# Nanobody design against Caenorhabditis elegans R07B1.6

The target was the uncharacterized protein R07B1.6 from Caenorhabditis elegans.

Target sequence: MHLFFAHILAVSIVVRITDSCAATSGTTTTTIAPTTCTTCTTDLIGIVTGNDGDMTPTSAITADANGCSVITYTCERTPVVATDVVLITFYSDSQNPTDVGTENGVGTANVVMNCVNGQWVKEGIVINDVECQIIT

Starting nanobody, numbered sequentially along the chain: QVQLQESGGGLVQAGGSLRLSCAASGYLSGINFMAWYRQAPGKEREFVAAIFSDGDLLYADSVKGRFTISRDNAKNTVYLQMNSLKPEDTAVYYCAAHDLRRGGFISYWGQGTQVTVSS

Co-folded model of the target and the binder:
């Protein structure tokens, strides 16, 4: 496990005109997002199920300072149980069982991936599957 | 396949310290992380601290700054240093080893060691 926390430390000094994120090129002084970094969808990520402790994570897609898509998967019980050990494992291919990494938390955990060239990427690696596990 | 034996529990006054040990034996190569849990009478078992195979650490908020988990790989032993103990820390402490690979979730548990903190 090469990450110690799932927190995104975003240092952004970008003045952004917040319209709805329809790609309106040239409307602001901010950068115009490349189209290949805005095309990623949740359908690109498989959710692993069937193992002990598995549950379905929630997801949200947002934009970074350059207008590129970012997806955050969140693993937690509803409501949050503060004593759970929570793991999100992210895979290049969960059926060829080489996991890429795991994010951990107490009560909740999340993983963040960037859209690069139409694929979800974490630390330079294309991620295709996610697994959320709760240890109670 | 994996056996865990806790030791180091006992009676201590509030503000005192104890160090728990968890000696692991058997087939350890598949273990993703080892952890300490505790269970007070009439309560559900709760997470205390974990140490992952890559060295990452995780603590419950209630023990952060007071408890430290560590590992001696040569002895296959995980430790829990408990400082500034409070009566609320009174519980049976369990060591666990967790294997999360290969389409399964397998947990191995020790027998537990009693920690009693008197006021």
């Amino acid at each position: 496990m090469h990450l110690f926390f799932a927190h995104i430390l975003a240092v952004s000094i970008v003045v952004r005109i917040t319209d709805s994120c329809a790609a309106t090129s040239g409307t602001t002084t901010t950068t115009i997002a490349p189209t290949t970094c805005t095309t990623c969808t949740t359908d690109l990520i498989g959710i692993v199920t069937g193992n002990d402790g598995d549950m379905t994570p929630t997801s949200a897609i947002t934009a970074d300072a350059n207008g590129c898509s970012v997806i955050t998967y969140t693993c937690e019980r509803t409501p949050v149980v503060a004593t759970d050990v929570v793991l999100i494992t992210f895979y290049s291919d969960s059926q060829n069982p080489t996991d890429v990494g795991t994010e951990n938390g107490v009560g909740t955990a999340n993983v963040v991936m960037n859209c690069v060239n139409g694929q979800w990427v974490k630390e330079g690696i294309v991620i295709n599957d996610v697994e959320c596990q709760i240890i109670t | 396949q994996v056996q865990l034996q806790e030791s180091g529990g006992g009676l201590v006054q509030a503000g005192g310290s104890l160090r728990l040990s968890c000696a692991a034996s058997g087939y350890l190569s598949g273990i993703n992380f080892m952890a300490w849990y505790r269970q007070a009478p009439g309560k559900e078992r709760e997470f205390v601290a974990a140490i992952f195979s890559d060295g990452d650490l995780l603590y419950a908020d209630s023990v952060k700054g007071r408890f430290t988990i560590s590992r001696d790989n040569a002895k296959n032993t995980v430790y829990l240093q408990m400082n500034s103990l409070k009566p609320e820390d009174t519980a049976v402490y369990y060591c666990a080893a967790h294997d999360l690979r290969r389409g399964g979730f397998i947990s191995y548990w020790g027998q537990g060691t009693q920690v009693t903190v008197s006021s």

All structures and binding effects here were computed rather than measured, so however plausible, they remain predictions.

## 1. Gly104→Arg

For Gly104→Arg, the predicted change in binding was essentially none. In CDR3, glycine and arginine alike only grazed target Asn51. Neighboring binder residues gained contacts without evident benefit, and the starting design remained the parent sequence.

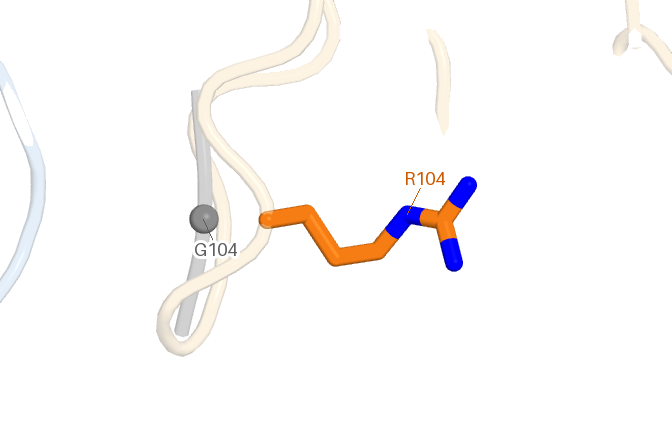
Gly104→Arg, with the old residue gray and the new orange; target residues, blue in close-ups, are too distant to appear here. Throughout, dashed lines are the polar contacts of just the one model drawn; a bond that most other predictions lack is treated as absent in the text.

## 2. Asp56→Met/Leu58→Ile

According to the prediction, Asp56→Met/Leu58→Ile probably bound worse than the parent sequence and was dropped. In CDR2, Leu58 had rested on target Gly105 and Val106, while Asp56 had no steady partner. Isoleucine's earlier branching may have fitted poorly, but the candidate could not be placed reliably.

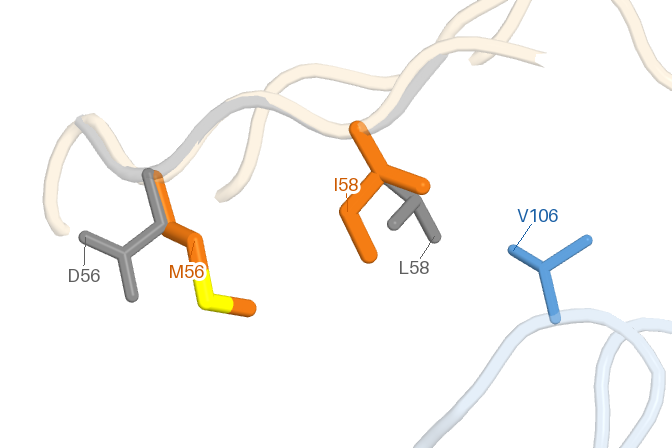
Asp56→Met/Leu58→Ile near target Val106, with the old binder overlaid on the new pose.

## 3. Gly104→Arg/Phe105→Tyr

The model said Gly104→Arg/Phe105→Tyr strengthened the interface. In a shifted pose, Tyr105 kept phenylalanine's packing against target Asp52 and Ile135 and hydrogen-bonded to Asp52 through its own backbone. Arg104 only brushed that aspartate. Since arginine alone had been neutral, tyrosine or the pairing likely mattered. Both were kept.

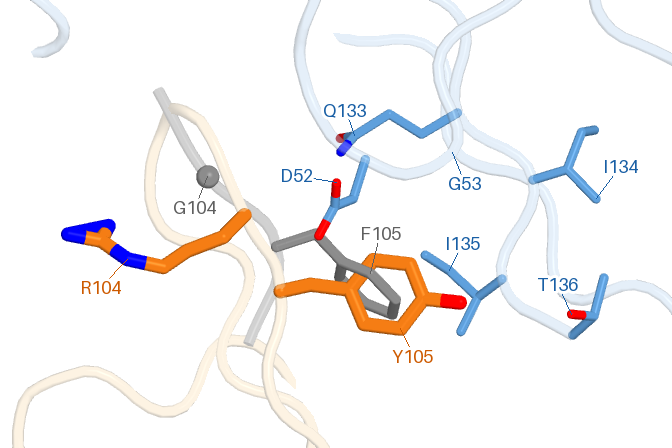
Gly104→Arg/Phe105→Tyr beside target Asp52, Gln133, Ile135 and Thr136.

## 4. Leu57→Ile/His98→Tyr

The Leu57→Ile/His98→Tyr candidate's predicted grip was tighter than before, and it became the parent sequence. CDR2 position 57 had no steady contact either way. In CDR3, tyrosine lay against target Ile135 as histidine had. Its larger ring may have covered that hydrophobic side chain better, though neither replacement was tested alone.

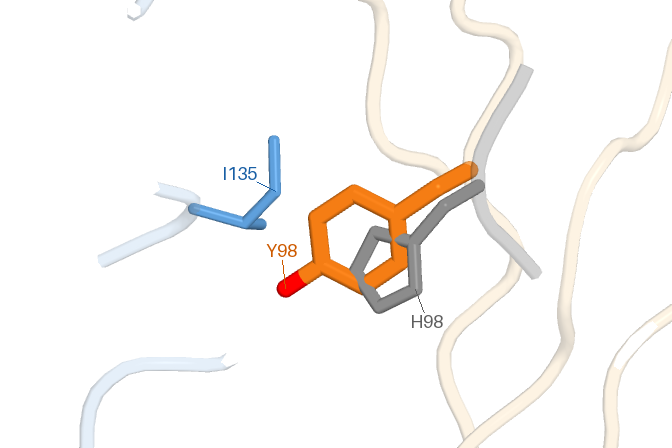
His98→Tyr beside target Ile135.

## 5. Phe52→Leu

With Phe52→Leu introduced, binding was expected to weaken sharply. The CDR2 phenylalanine had packed against target Leu87 and Asn104, whereas leucine gave no trustworthy pose. Hydrophobicity without the broad, flat ring was apparently insufficient, and Phe52 stayed.

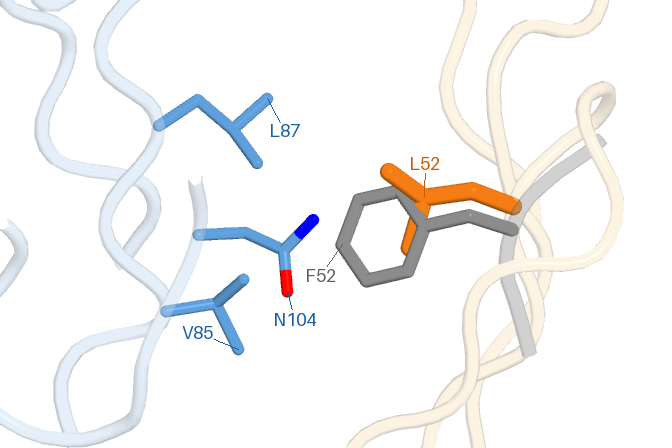
Phe52→Leu with target Val85, Leu87 and Asn104.

## 6. Phe33→Trp/Arg104→Asn

Phe33→Trp/Arg104→Asn was flagged by the model as looser than the parent sequence and discarded. The bulkier CDR1 ring kept target Ile135 but traded Val85 for Leu87. The new asparagine hydrogen-bonded to target Asn51 and Asp52, yet binder Phe47, Asp56 and Gly103 lost contacts. Those losses may have outweighed the gains.

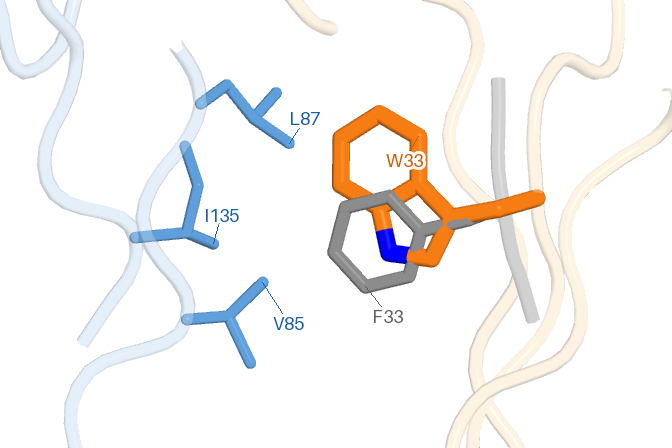
Phe33→Trp with target Val85, Leu87 and Ile135.

## 7. Arg102→Tyr

For Arg102→Tyr, the computed binding change was negligible, so it was not adopted. The CDR3 arginine had skimmed target Asn51 and Gln95. Tyrosine packed against target Asn51, Tyr91 and Pro97 and hydrogen-bonded to Tyr91. These richer contacts did not explain the flat result.

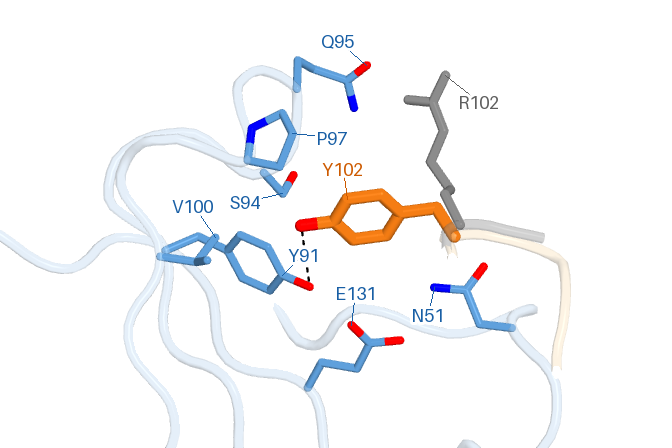
Arg102→Tyr among target Asn51, Tyr91, Gln95 and Pro97.

## 8. Asn32→Tyr/Arg104→Gly

By the prediction, Asn32→Tyr/Arg104→Gly bound slightly better, and both replacements were carried forward. In CDR1, Asn32 had lacked a steady partner, while tyrosine just reached target Thr102 and Asn104. Binder position 104 stayed marginal, and binder Gly103 and Tyr105 lost backbone hydrogen bonds. Tyrosine's longer reach may have compensated.

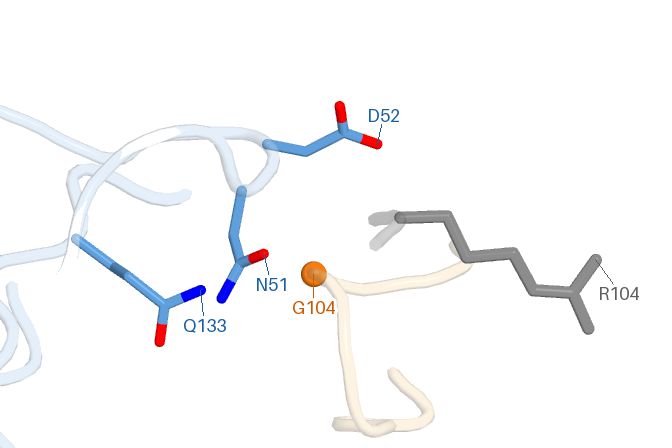
Arg104→Gly near target Asn51, Asp52 and Gln133.

## 9. Arg102→Tyr/Gly104→Arg

In the model, Arg102→Tyr/Gly104→Arg strengthened the interface, giving a new parent sequence. Tyr102 settled against target Tyr91 and Pro97, good partners for an aromatic ring, while Arg104 grazed target Asn51. As the pose shifted, binder Tyr32, Tyr98 and Gly103 gained contacts with target Thr102, Thr136 and Gln133, respectively. Each replacement had been neutral alone in earlier parents, suggesting that context mattered.

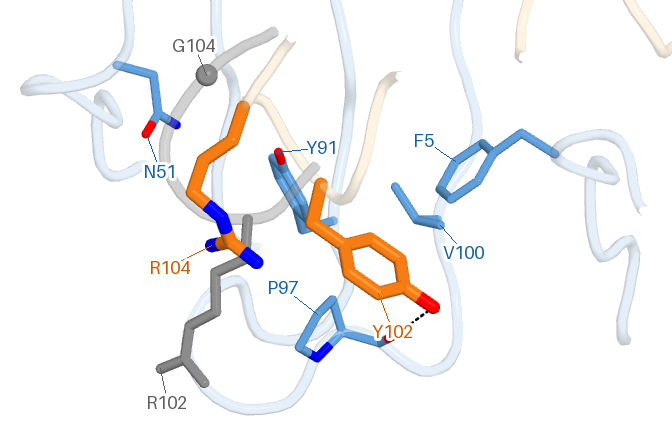
Arg102→Tyr/Gly104→Arg near target Asn51, Tyr91 and Pro97, with the old binder overlaid on the new pose.

## 10. Ile31→Arg/Tyr98→Phe

The modelled grip of Ile31→Arg/Tyr98→Phe was no tighter or looser, and the parent sequence stood. Unlike the unengaged isoleucine, CDR1 Arg31 formed a salt bridge with target Asp99 and a hydrogen bond to target Thr102. Phe98, lacking a hydroxyl, kept target Ile135 but lost Thr136. Gains and losses may have cancelled.

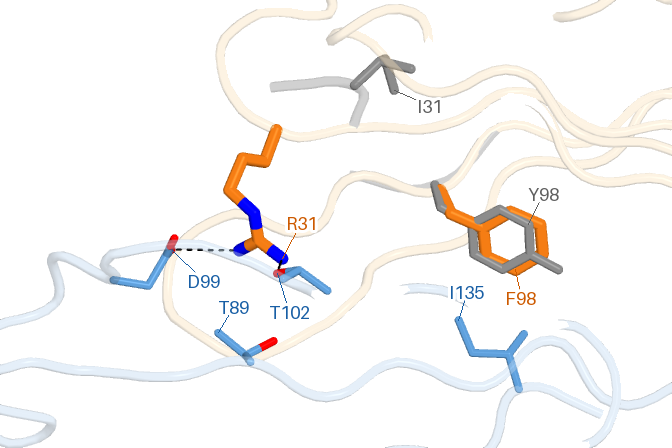
Ile31→Arg/Tyr98→Phe near target Asp99, Thr102 and Ile135, with the old binder overlaid on the new pose.

## 11. Asp56→Tyr/Tyr105→Asn

Introducing Asp56→Tyr/Tyr105→Asn was predicted to weaken binding greatly, and neither was kept. Asp56 had hydrogen-bonded to target Asn104, while Tyr105 had covered target Asp52 and Ile135 and hydrogen-bonded to Thr136. No dependable pose emerged, so losing the carboxylate, the ring or both could have been responsible.

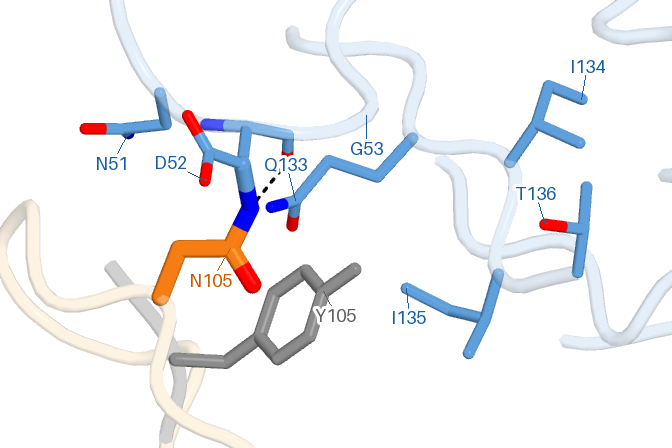
Tyr105→Asn with target Asp52, Ile135 and Thr136.

## 12. Ser29→Gly/Tyr32→Asn

Ser29→Gly/Tyr32→Asn was flagged as about level with the parent sequence in predicted binding and was set aside. CDR1 position 29 had no steady contact either way, and Asn32 gave up tyrosine's packing on target Thr102. New contacts from binder Arg45 and Leu100 in the shifted pose perhaps offset the losses.

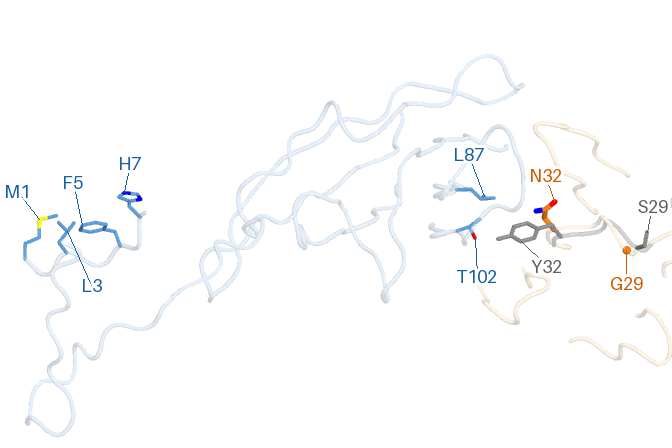
Ser29→Gly/Tyr32→Asn with target Phe5, Leu87 and Thr102.

## 13. Arg104→Gly

For Arg104→Gly, the predicted change in binding was a decrease, so arginine stayed. Glycine gained a backbone hydrogen bond to target Asn51, but the pose moved, parting binder Asp56 from its bond with target Asn104 and binder Tyr98 from target Thr136. Although hardly touching the target, arginine may have supported this parent's loop conformation.

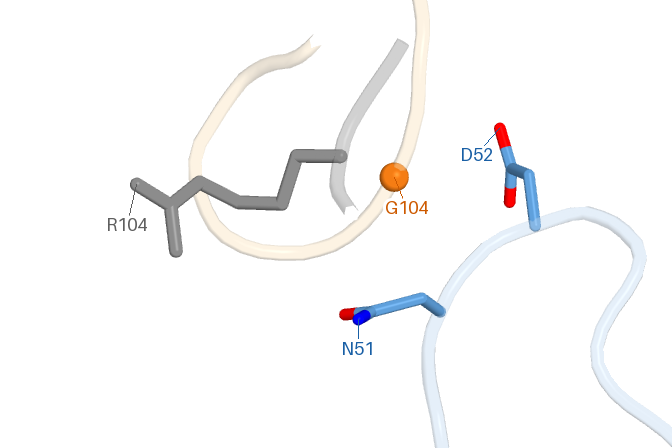
Arg104→Gly beside target Asn51 and Asp52.

## 14. Leu28→Thr/Ser53→Leu

According to the prediction, Leu28→Thr/Ser53→Leu bound much like the parent sequence, which was retained. Neither the CDR1 nor the CDR2 position engaged the target steadily before or after, which plausibly explained their tolerance of changed polarity.

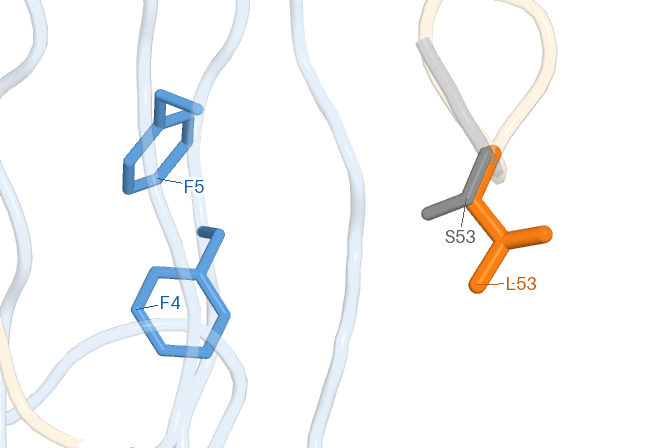
Ser53→Leu near target Phe4 and Phe5.

## 15. Arg104→Ser/Ser107→Tyr

The model said Arg104→Ser/Ser107→Tyr weakened the interface severely, and it was dropped. Ser104 only brushed target Asp52, while previously unengaged CDR3 position 107 now packed against target Ile135. Binder Tyr32 moved from target Thr102 to Phe4, and binder Tyr98 lost target Thr136. Either crowding near Ile135 or losing arginine could have displaced the binder.

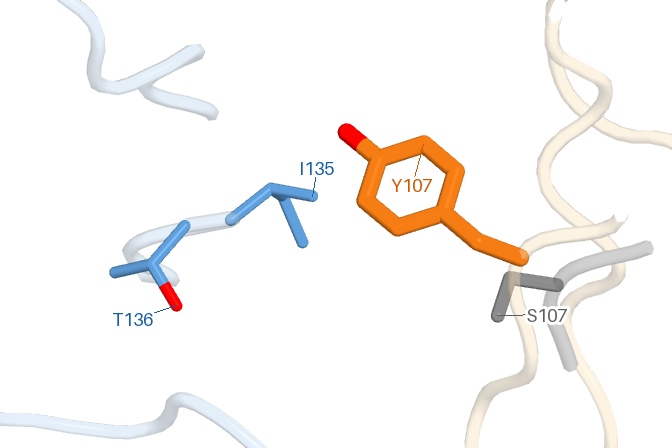
Ser107→Tyr beside target Ile135 and Thr136.

## 16. Asp99→Arg

The Asp99→Arg candidate's computed grip was slightly tighter, making it the parent sequence. Neither residue at this CDR3 position made steady target contact, so the charge reversal presumably acted indirectly. Binder Tyr32 gained packing and a hydrogen bond with target Asn104, and binder Gly103 gained a backbone hydrogen bond to target Asn51.

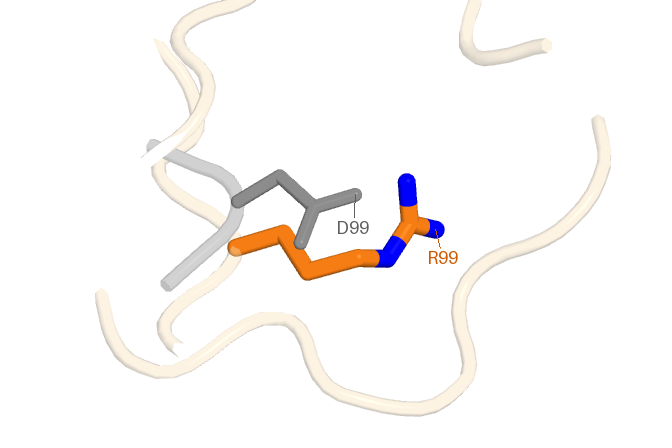
Asp99→Arg, with no target residue near enough to draw.

## 17. Gly103→Arg/Arg104→Gly

With Gly103→Arg/Arg104→Gly in place, binding was expected to fall steeply, and the swap was rejected. Gly103 had hydrogen-bonded through its backbone to target Asn51 and Gln133, whereas both new residues made only glancing contact. Net charge was unchanged, suggesting that placement mattered, perhaps because glycine allowed a particular backbone shape.

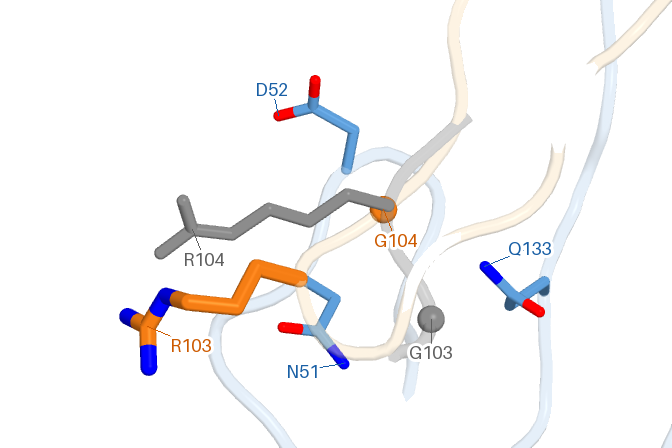
Gly103→Arg/Arg104→Gly near target Asn51, Asp52 and Gln133, with the old binder overlaid on the new pose.

## 18. Phe33→Tyr

Phe33→Tyr was flagged by the model as far looser, so phenylalanine stayed. Its ring had contacted target Val85 and Ile135, but tyrosine kept only Val85, and binder Phe52 lost target Leu87. The added hydroxyl was probably poorly accommodated in this hydrophobic patch.

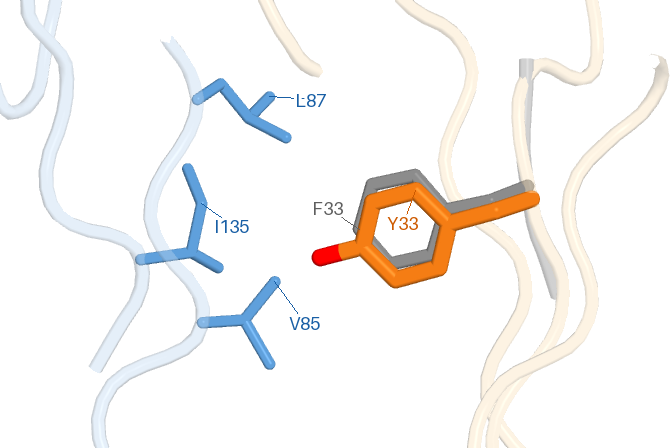
Phe33→Tyr with target Val85, Leu87 and Ile135.

## 19. Tyr32→Asn/Tyr105→Phe

For Tyr32→Asn/Tyr105→Phe, the predicted binding change was a large decrease, and neither was adopted. Asn32 lost tyrosine's contacts with target Leu87, Thr102 and Asn104. Phe105 still packed broadly but no longer hydrogen-bonded to target Thr136. Asn32 had been tolerated in candidate 12, hinting that Tyr105's hydroxyl mattered, although Tyr32 now had more to lose.

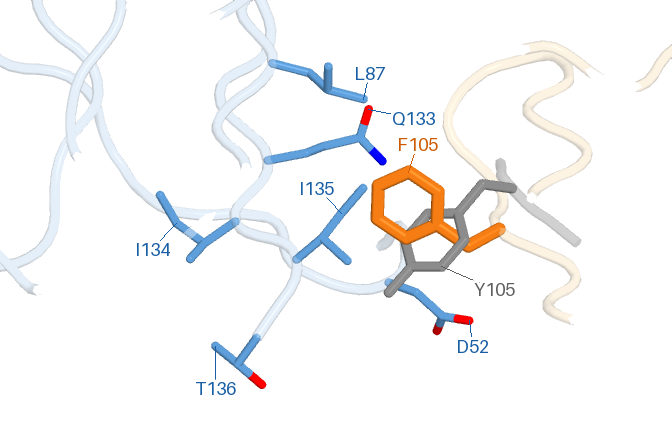
Tyr105→Phe with target Asp52, Leu87, Ile135 and Thr136.

## What the predictions favored

The best design was candidate 16, predicted to bind far better than the start, with moderate confidence in its modelled interface. It carried Asn32→Tyr/Leu57→Ile/His98→Tyr/Asp99→Arg/Arg102→Tyr/Gly104→Arg/Phe105→Tyr.

Final sequence: QVQLQESGGGLVQAGGSLRLSCAASGYLSGIYFMAWYRQAPGKEREFVAAIFSDGDILYADSVKGRFTISRDNAKNTVYLQMNSLKPEDTAVYYCAAYRLRYGRYISYWGQGTQVTVSS

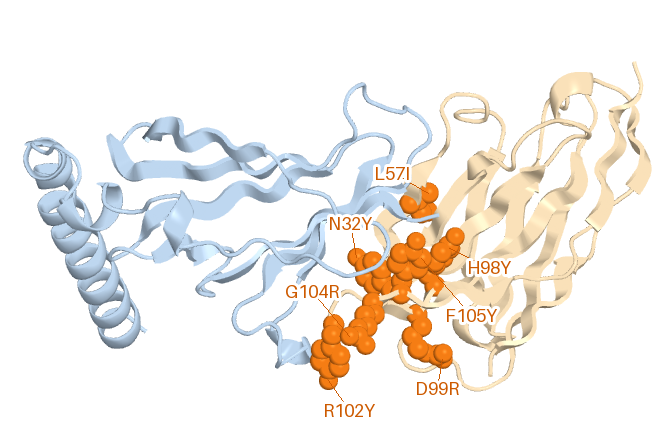
The final complex, with the target pale blue, the binder pale orange and side chains differing from the start as orange spheres.

The predictions favored nonpolar side chains over the target's strands: binder Phe33, Phe52, Leu58 and framework Phe47 together covered target Val85, Leu87, Val106 and Ile135. Around that patch, they favored tyrosines, which could both pack and hydrogen-bond. Binder Tyr98 and Tyr105 held target Ile135 and Thr136, binder Tyr32 joined Asp56 at target Asn104, and binder Tyr102 lay on target Pro97. In the final CDR3, they also favored Gly103, with its backbone hydrogen bonds, and arginine at 104 and more weakly at 99, both apparently acting indirectly.

The clearest things to avoid in the binder were a hydroxyl on Phe33, leucine in place of Phe52, and glycine at 104 once Tyr102 was present. Paired replacements that removed Gly103 or Tyr105 also fared badly. The predictions often gave no reward for new contacts, especially when established ones were lost.